# Mutating a minibinder against a Hymenobacter SMI1/KNR4 family protein

The target was an SMI1/KNR4 family protein from Hymenobacter. Its binding site was mostly helical, mixing acidic side chains with hydrophobic ones, and its loops contributed positive charges and an aromatic ring.

Target sequence: MIWHPISLEDLYDDILSAEVEMRGELERLWELVKIFPEKWQYDTYGSGEDSFWVVAVCGRRIIWYDDIEEHFCLSEYNTYGHFDKNTVHGVASGLQNNVQALLARIQFH

Starting binder, 92 residues: SIENDKAEVKALLKNAVKELGELADDEGKEMVKEISEAVDNIDLDDLMDLKKNAQLLKKYMKDNKDDPKIKKALKKIYKIIIKRYIKIAKAQ

Predicted complex (target, then binder):
Amino acid sequence: MIWHPISLEDLYDDILSAEVEMRGELERLWELVKIFPEKWQYDTYGSGEDSFWVVAVCGRRIIWYDDIEEHFCLSEYNTYGHFDKNTVHGVASGLQNNVQALLARIQFH
Amino acid sequence: SIENDKAEVKALLKNAVKELGELADDEGKEMVKEISEAVDNIDLDDLMDLKKNAQLLKKYMKDNKDDPKIKKALKKIYKIIIKRYIKIAKAQ
Repeated sequence: MIWHPISLEDLYDDILSAEVEMRGELERLWELVKIFPEKWQYDTYGSGEDSFWVVAVCGRRIIWYDDIEEHFCLSEYNTYGHFDKNTVHGVASGLQNNVQALLARIQFH
Repeated sequence: SIENDKAEVKALLKNAVKELGELADDEGKEMVKEISEAVDNIDLDDLMDLKKNAQLLKKYMKDNKDDPKIKKALKKIYKIIIKRYIKIAKAQ
């Protein structure tokens, strides 16, 4: 496979494109939970061989970039720095949609 | 090196601000002045100052979302700042 991880520069391009469109509570939530991107270890059946950029952390939830499928995802995690793709909440879309999904979970729990 | 790159980054920023100035009309002159002053005073070794300047450019991109030429010129300045930010952050 000839896959290459997204560069931080290209990741910031994707983030900026979404940030320009965010308004109101969506923008406020994003600004509160976003982090300088960190590589977290992704566990597939316990292997832990892959890593992906995590761009936001809120409680037990993360927003990360899947550079294989080329979209952002919302997931839960148990141990900081590690996550399992199988805990994805099914938002395979842009950053804005993932921030909206996070907002919805915070507002209705 | 990080020190050798500073003059290059400053020159890229000044050229990009000049390009923005050539596109802006009378209504955009205060924006260009603020950005030009920010670039003239930017501390290219300070992550907080780089972030502050990137946030200024993002604000103006939001304000000018309906003007593709201005937004593109603003994005050029933003990308130079972010590229420097990433380089300094990785060095720490």

The binder faced the site mainly through helices 3 and 4. Each trial mutated the best design so far, called the template, and was compared with it. All structures and binding outcomes described here came from computation, not from experiments.

## Trial 1: Lys65→Trp and Ala89→Trp

Tryptophan replaced both Lys65, a loop residue near the target's like-charged Arg23, and Ala89, which touched target Phe36 from helix 4. The pair was predicted to be harmless but no help, and the template stayed. Trp65 only grazed Arg23, while Trp89 reached target Leu8 as well as Phe36. Opposing effects could have cancelled out.

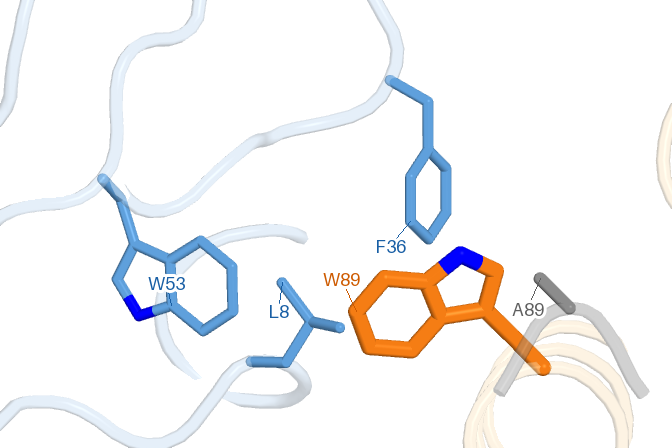
Ala89→Trp beside target Leu8, Phe36 and Trp53, with the old side chain gray, the new one orange and target residues blue. These views use one predicted model apiece and draw its polar contacts as dashes; the text follows the consensus of the predictions, so the two can differ.

## Trial 2: Met61→Trp

Met61, which rested against target Leu16 from helix 3, became tryptophan. By the model, this variant was less likely to bind, and it was dropped. It could not be placed reliably on the target, perhaps because the rigid ring needed more room than flexible methionine.

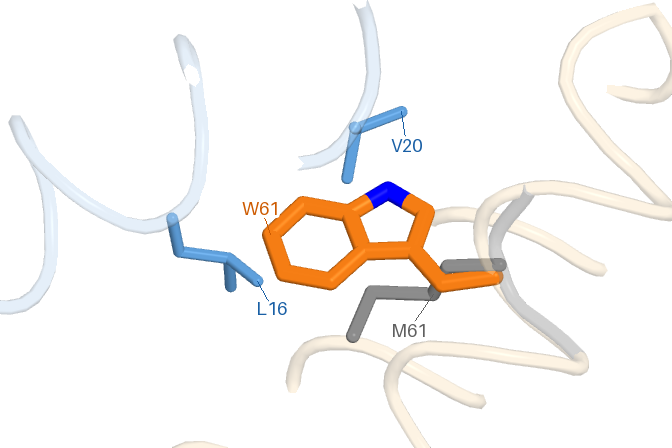
Met61→Trp laid onto the template's pose, with target Leu16 and Val20.

## Trial 3: Lys79→Arg

On helix 4, Lys79 lay against target Asp13 and formed a salt bridge with it. Arginine here was predicted to stabilize the complex and entered the template. Arg79 kept the bridge, and its broad guanidinium group may have offered the carboxylate better hydrogen-bonding geometry.

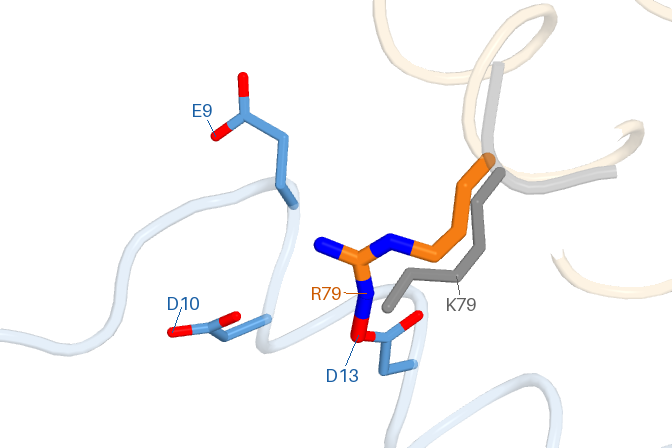
Lys79→Arg with target Glu9, Asp10 and Asp13.

## Trial 4: Lys65→Leu

In this template, Lys65 formed a salt bridge with target Glu21 but still sat near Arg23. Mutation to leucine was expected to help and was kept. Leu65 settled against target Val20. Tryptophan had also removed the charge, without a gain in its paired trial, so the new hydrophobic contact was a likelier cause than relief of repulsion alone.

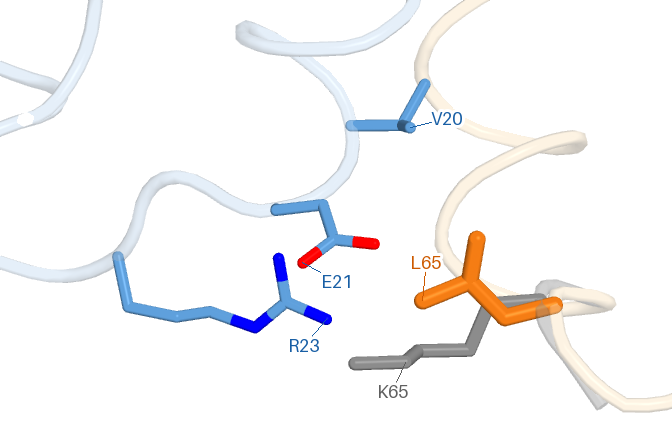
Lys65→Leu with target Val20, Glu21 and Arg23.

## Trial 5: Ile86→Val

Ile86, nestled among target Leu8, Glu9 and Tyr12 from helix 4, was shortened to valine. The mutation was computed to be strongly unfavorable, so isoleucine stayed. No dependable binding arrangement emerged, suggesting a fit snug enough for one carbon to matter.

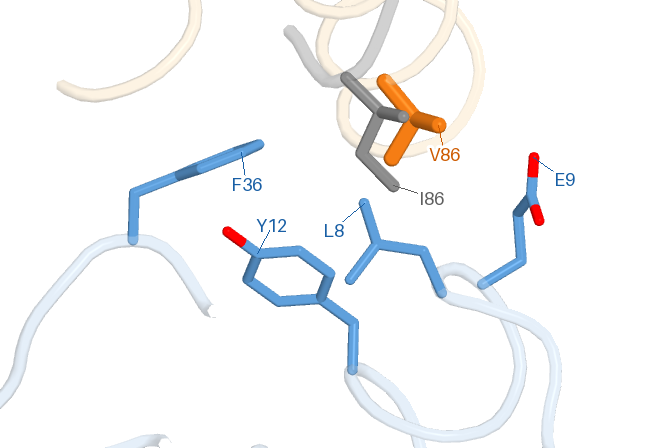
Ile86→Val with target Leu8, Glu9, Tyr12 and Phe36.

## Trial 6: Met61→Thr and Ile82→Met

Threonine replaced Met61, which touched target Leu16, and methionine replaced Ile82, which met target Tyr12 from helix 4. Together they were predicted to be helpful, and both were carried forward.

Thr61 now touched target Val20, while Met82 stayed on Tyr12. Elsewhere, binder Lys62 gained contact with target Arg23, binder Lys75 a hydrogen bond to target Ser17, and binder Arg79 a salt bridge to target Asp10. The helices may have settled differently, though neither mutation could be credited alone.

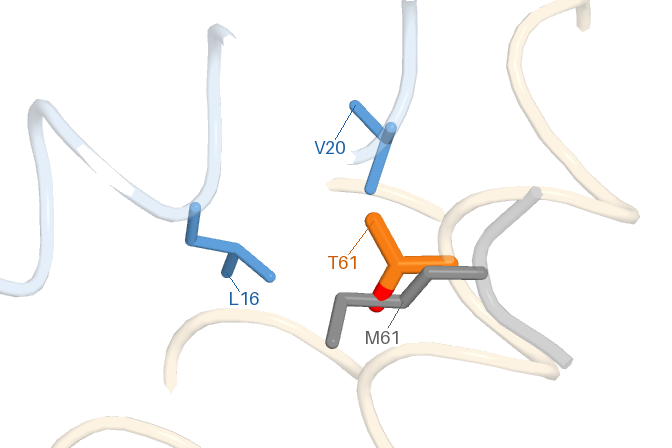
Met61→Thr with target Leu16 and Val20.

## Trial 7: Tyr78→Asn

Tyr78 on helix 4 leaned on target Leu16. Swapping it for asparagine was expected to hurt badly, and the template was retained. The variant's placement was uncertain. A small polar amide probably could not cover the leucine as the aromatic ring had.

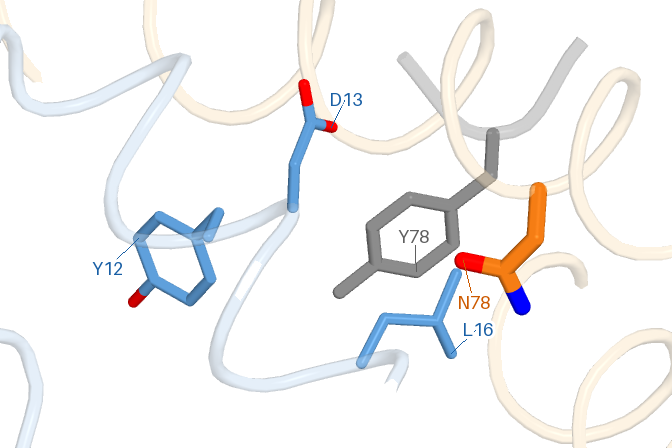
Tyr78→Asn with target Tyr12, Asp13 and Leu16.

## Trial 8: Ala89→Leu

Leucine replaced Ala89, next to target Phe36. This was predicted to destabilize the complex greatly and was discarded. Leu89 still touched Phe36, so the contacts did not explain the loss.

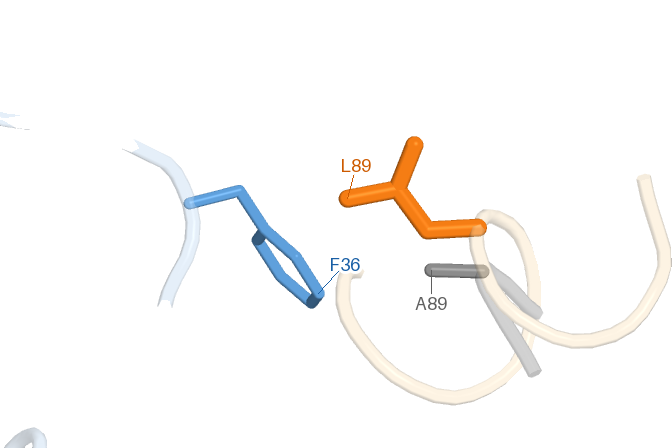
Ala89→Leu with target Phe36.

## Trial 9: Tyr85→Phe

Tyr85, another helix 4 neighbor of target Phe36, lost its hydroxyl group. The change was computed to be about neutral, and the template kept tyrosine. Phe85 made the same contact, suggesting that the ring did the work.

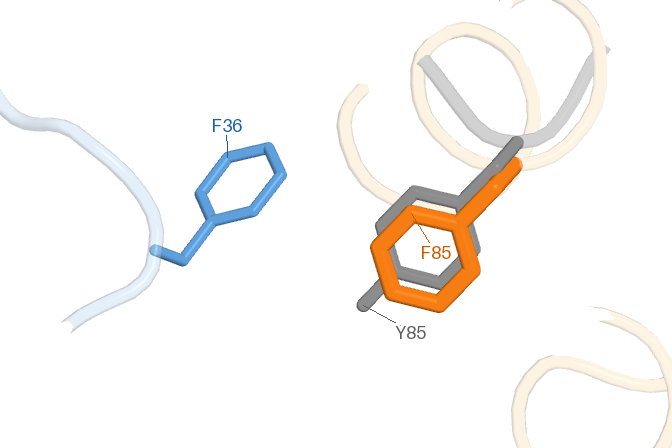
Tyr85→Phe with target Phe36.

## Trial 10: Lys58→Glu and Arg79→Leu

Glutamate replaced Lys58 on helix 3, and leucine replaced Arg79. Lys58 had touched target Leu16 and Glu19 and formed salt bridges with Glu19 and Glu31, close to target Lys34. Arg79 had touched target Glu9 and Asp13 and bridged to Asp10 and Asp13.

By the model, the double mutant was far less likely to bind, and it was set aside. It found no convincing position on the target. Removing positive partners from both acidic clusters was a plausible cause, though each mutation's share was unknown.

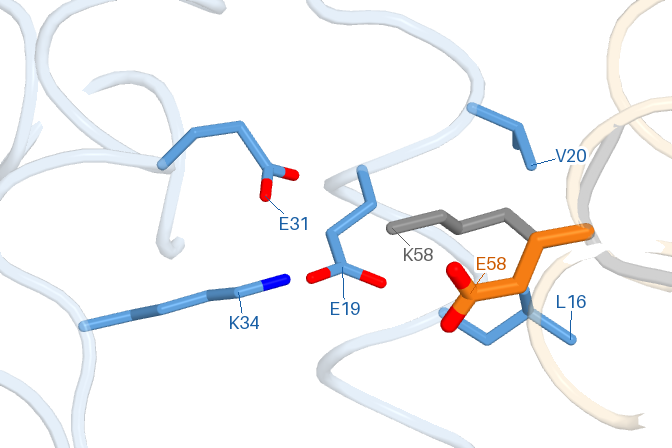
Lys58→Glu laid onto the template's pose, with target Leu16, Glu19, Val20, Glu31 and Lys34.

## Trial 11: Ile86→Ser

Serine took the place of Ile86 against target Leu8, Glu9 and Tyr12. Predicted to be very harmful, it was not kept. The complex could not be modelled with confidence. Like valine, serine probably left space unfilled, and it was polar as well.

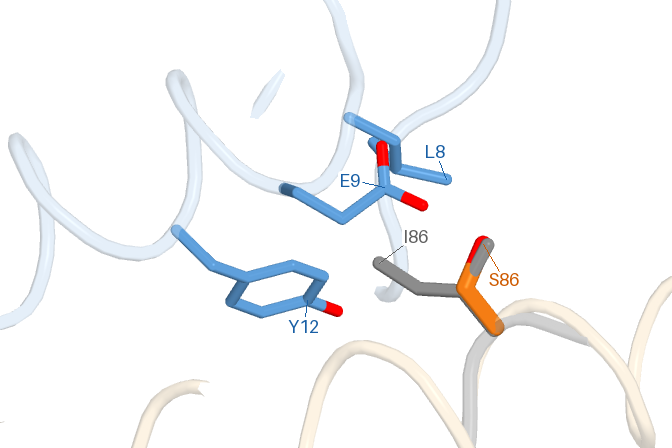
Ile86→Ser laid onto the template's pose, with target Leu8, Glu9 and Tyr12.

## Trial 12: Ala89→Val

Ala89, still touching target Phe36, became valine. This mutation was computed to be favorable and joined the template. Val89 had the same partner, and its compact branched shape may have fitted the ring better. Size alone was no guide, since leucine had fared poorly while the larger tryptophan was tolerated in a pair.

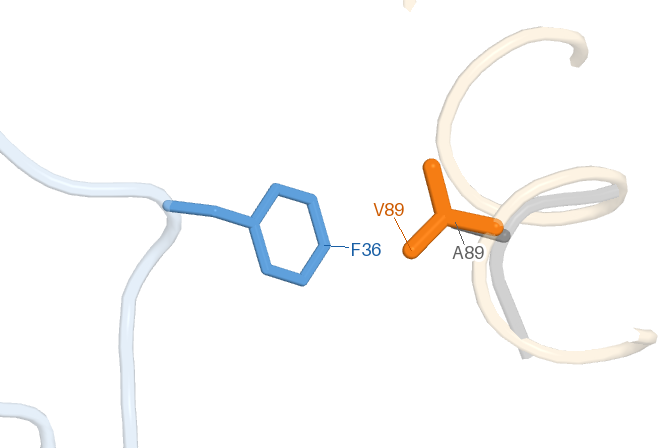
Ala89→Val with target Phe36.

## Trial 13: Ile86→Arg and Val89→Trp

Arginine replaced Ile86, which contacted target Leu8, Glu9 and Tyr12, and tryptophan replaced Val89 beside target Phe36. The combination was predicted to destabilize the complex severely, and neither was retained. No trustworthy arrangement was found. Earlier losses at position 86 cast suspicion on arginine, but giving up Val89 could also have contributed.

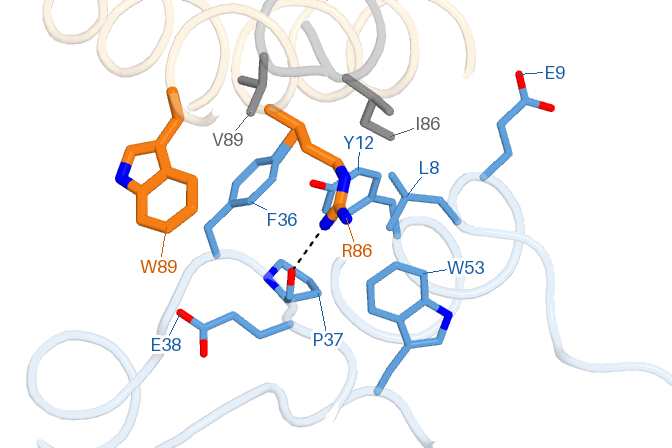
Ile86→Arg and Val89→Trp with target Leu8, Glu9, Tyr12, Phe36, Pro37, Glu38 and Trp53.

## Trial 14: Val9→Thr and Lys90→Leu

Binder Val9 on helix 1, which had no lasting target contact, became threonine, and Lys90 on helix 4, which brushed target Leu8, became leucine. The pair was expected to help, and both entered the template. Leu90 joined the side chains around target Phe36, while Thr9 remained outside the interface. That made leucine the likelier contributor, although it was not tested alone.

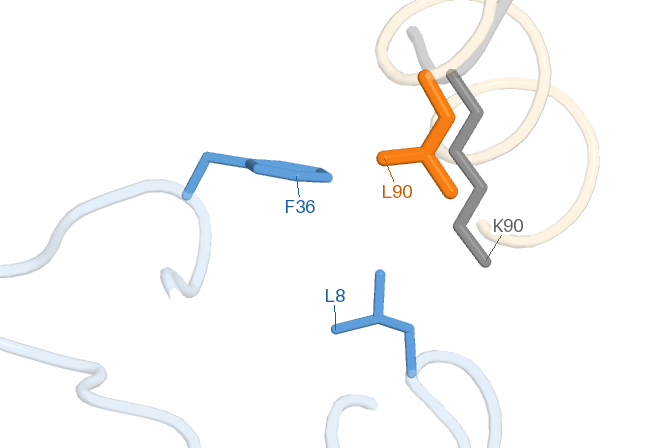
Lys90→Leu with target Leu8 and Phe36.

## Trial 15: Leu12→Glu and Glu30→Ala

Binder Leu12 on helix 1 became glutamate, and Glu30 on helix 2 became alanine. Neither had consistently touched the target. By the model, binding was about as likely as before, so the template stood. The new residues made no lasting target contacts either, which probably explained the indifference.

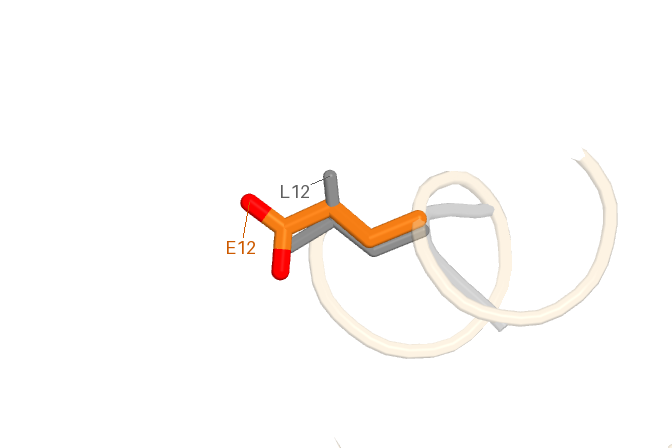
Leu12→Glu, with no target residue near enough to draw.

## Trial 16: Arg79→Lys

Arg79, which lay against target Glu9 and bridged to Asp10 and Asp13, was returned to lysine. The reversal was predicted to be very harmful, and arginine stayed. Lys79 engaged only Asp13, suggesting that arginine's ability to span both aspartates mattered in this template.

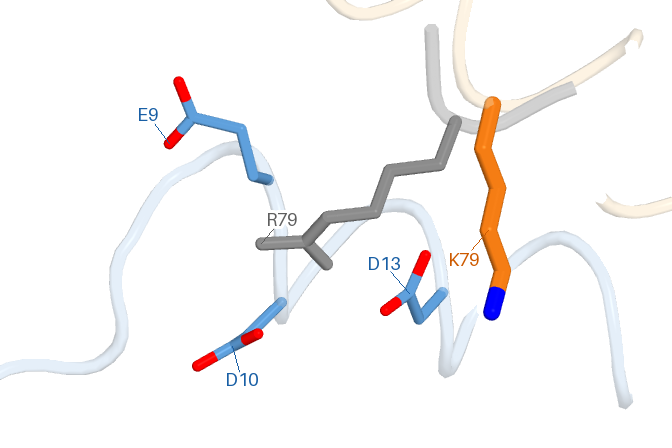
Arg79→Lys with target Glu9, Asp10 and Asp13.

## The final design

The best design came from trial 14 and was, by the model, far more likely to bind than the start. It carried Val9→Thr, Met61→Thr, Lys65→Leu, Lys79→Arg, Ile82→Met, Ala89→Val and Lys90→Leu.

Final sequence: SIENDKAETKALLKNAVKELGELADDEGKEMVKEISEAVDNIDLDDLMDLKKNAQLLKKYTKDNLDDPKIKKALKKIYRIIMKRYIKIVLAQ

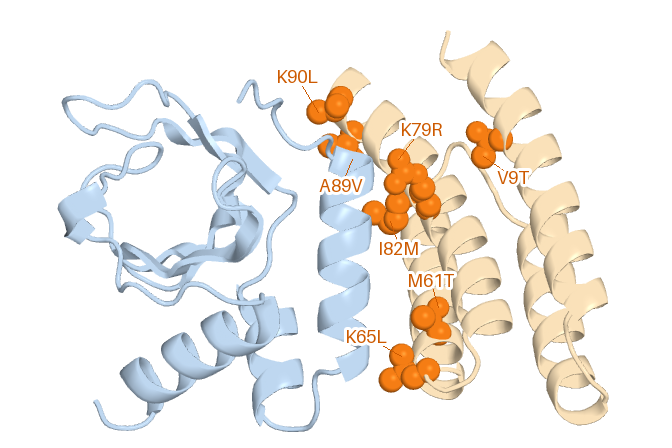
The whole final complex, with the target pale blue, the binder pale orange and side chains that differ from the start as orange spheres.

## What this target wanted from a binder

The predictions favored positive charges opposite the target's acidic clusters. Arginine was preferred to lysine at binder position 79, facing Asp10 and Asp13. Binder Lys58 paired with target Glu19 and Glu31, and binder Lys62 with target Glu27, though neither lysine was tested alone.

They also favored closely fitted hydrophobic contacts: isoleucine at 86 against target Leu8, Glu9 and Tyr12, tyrosine at 78 over target Leu16, and leucine at 65 on target Val20. Around target Phe36, they supported tyrosine or phenylalanine at 85, valine at 89 and probably leucine at 90. Threonine at 61 and methionine at 82 were favored as a pair.

The changes to avoid, by these predictions, were replacing Ile86, even with valine, placing asparagine at 78, tryptophan at 61 or leucine at 89, and stripping the positive charges from 58 and 79 together.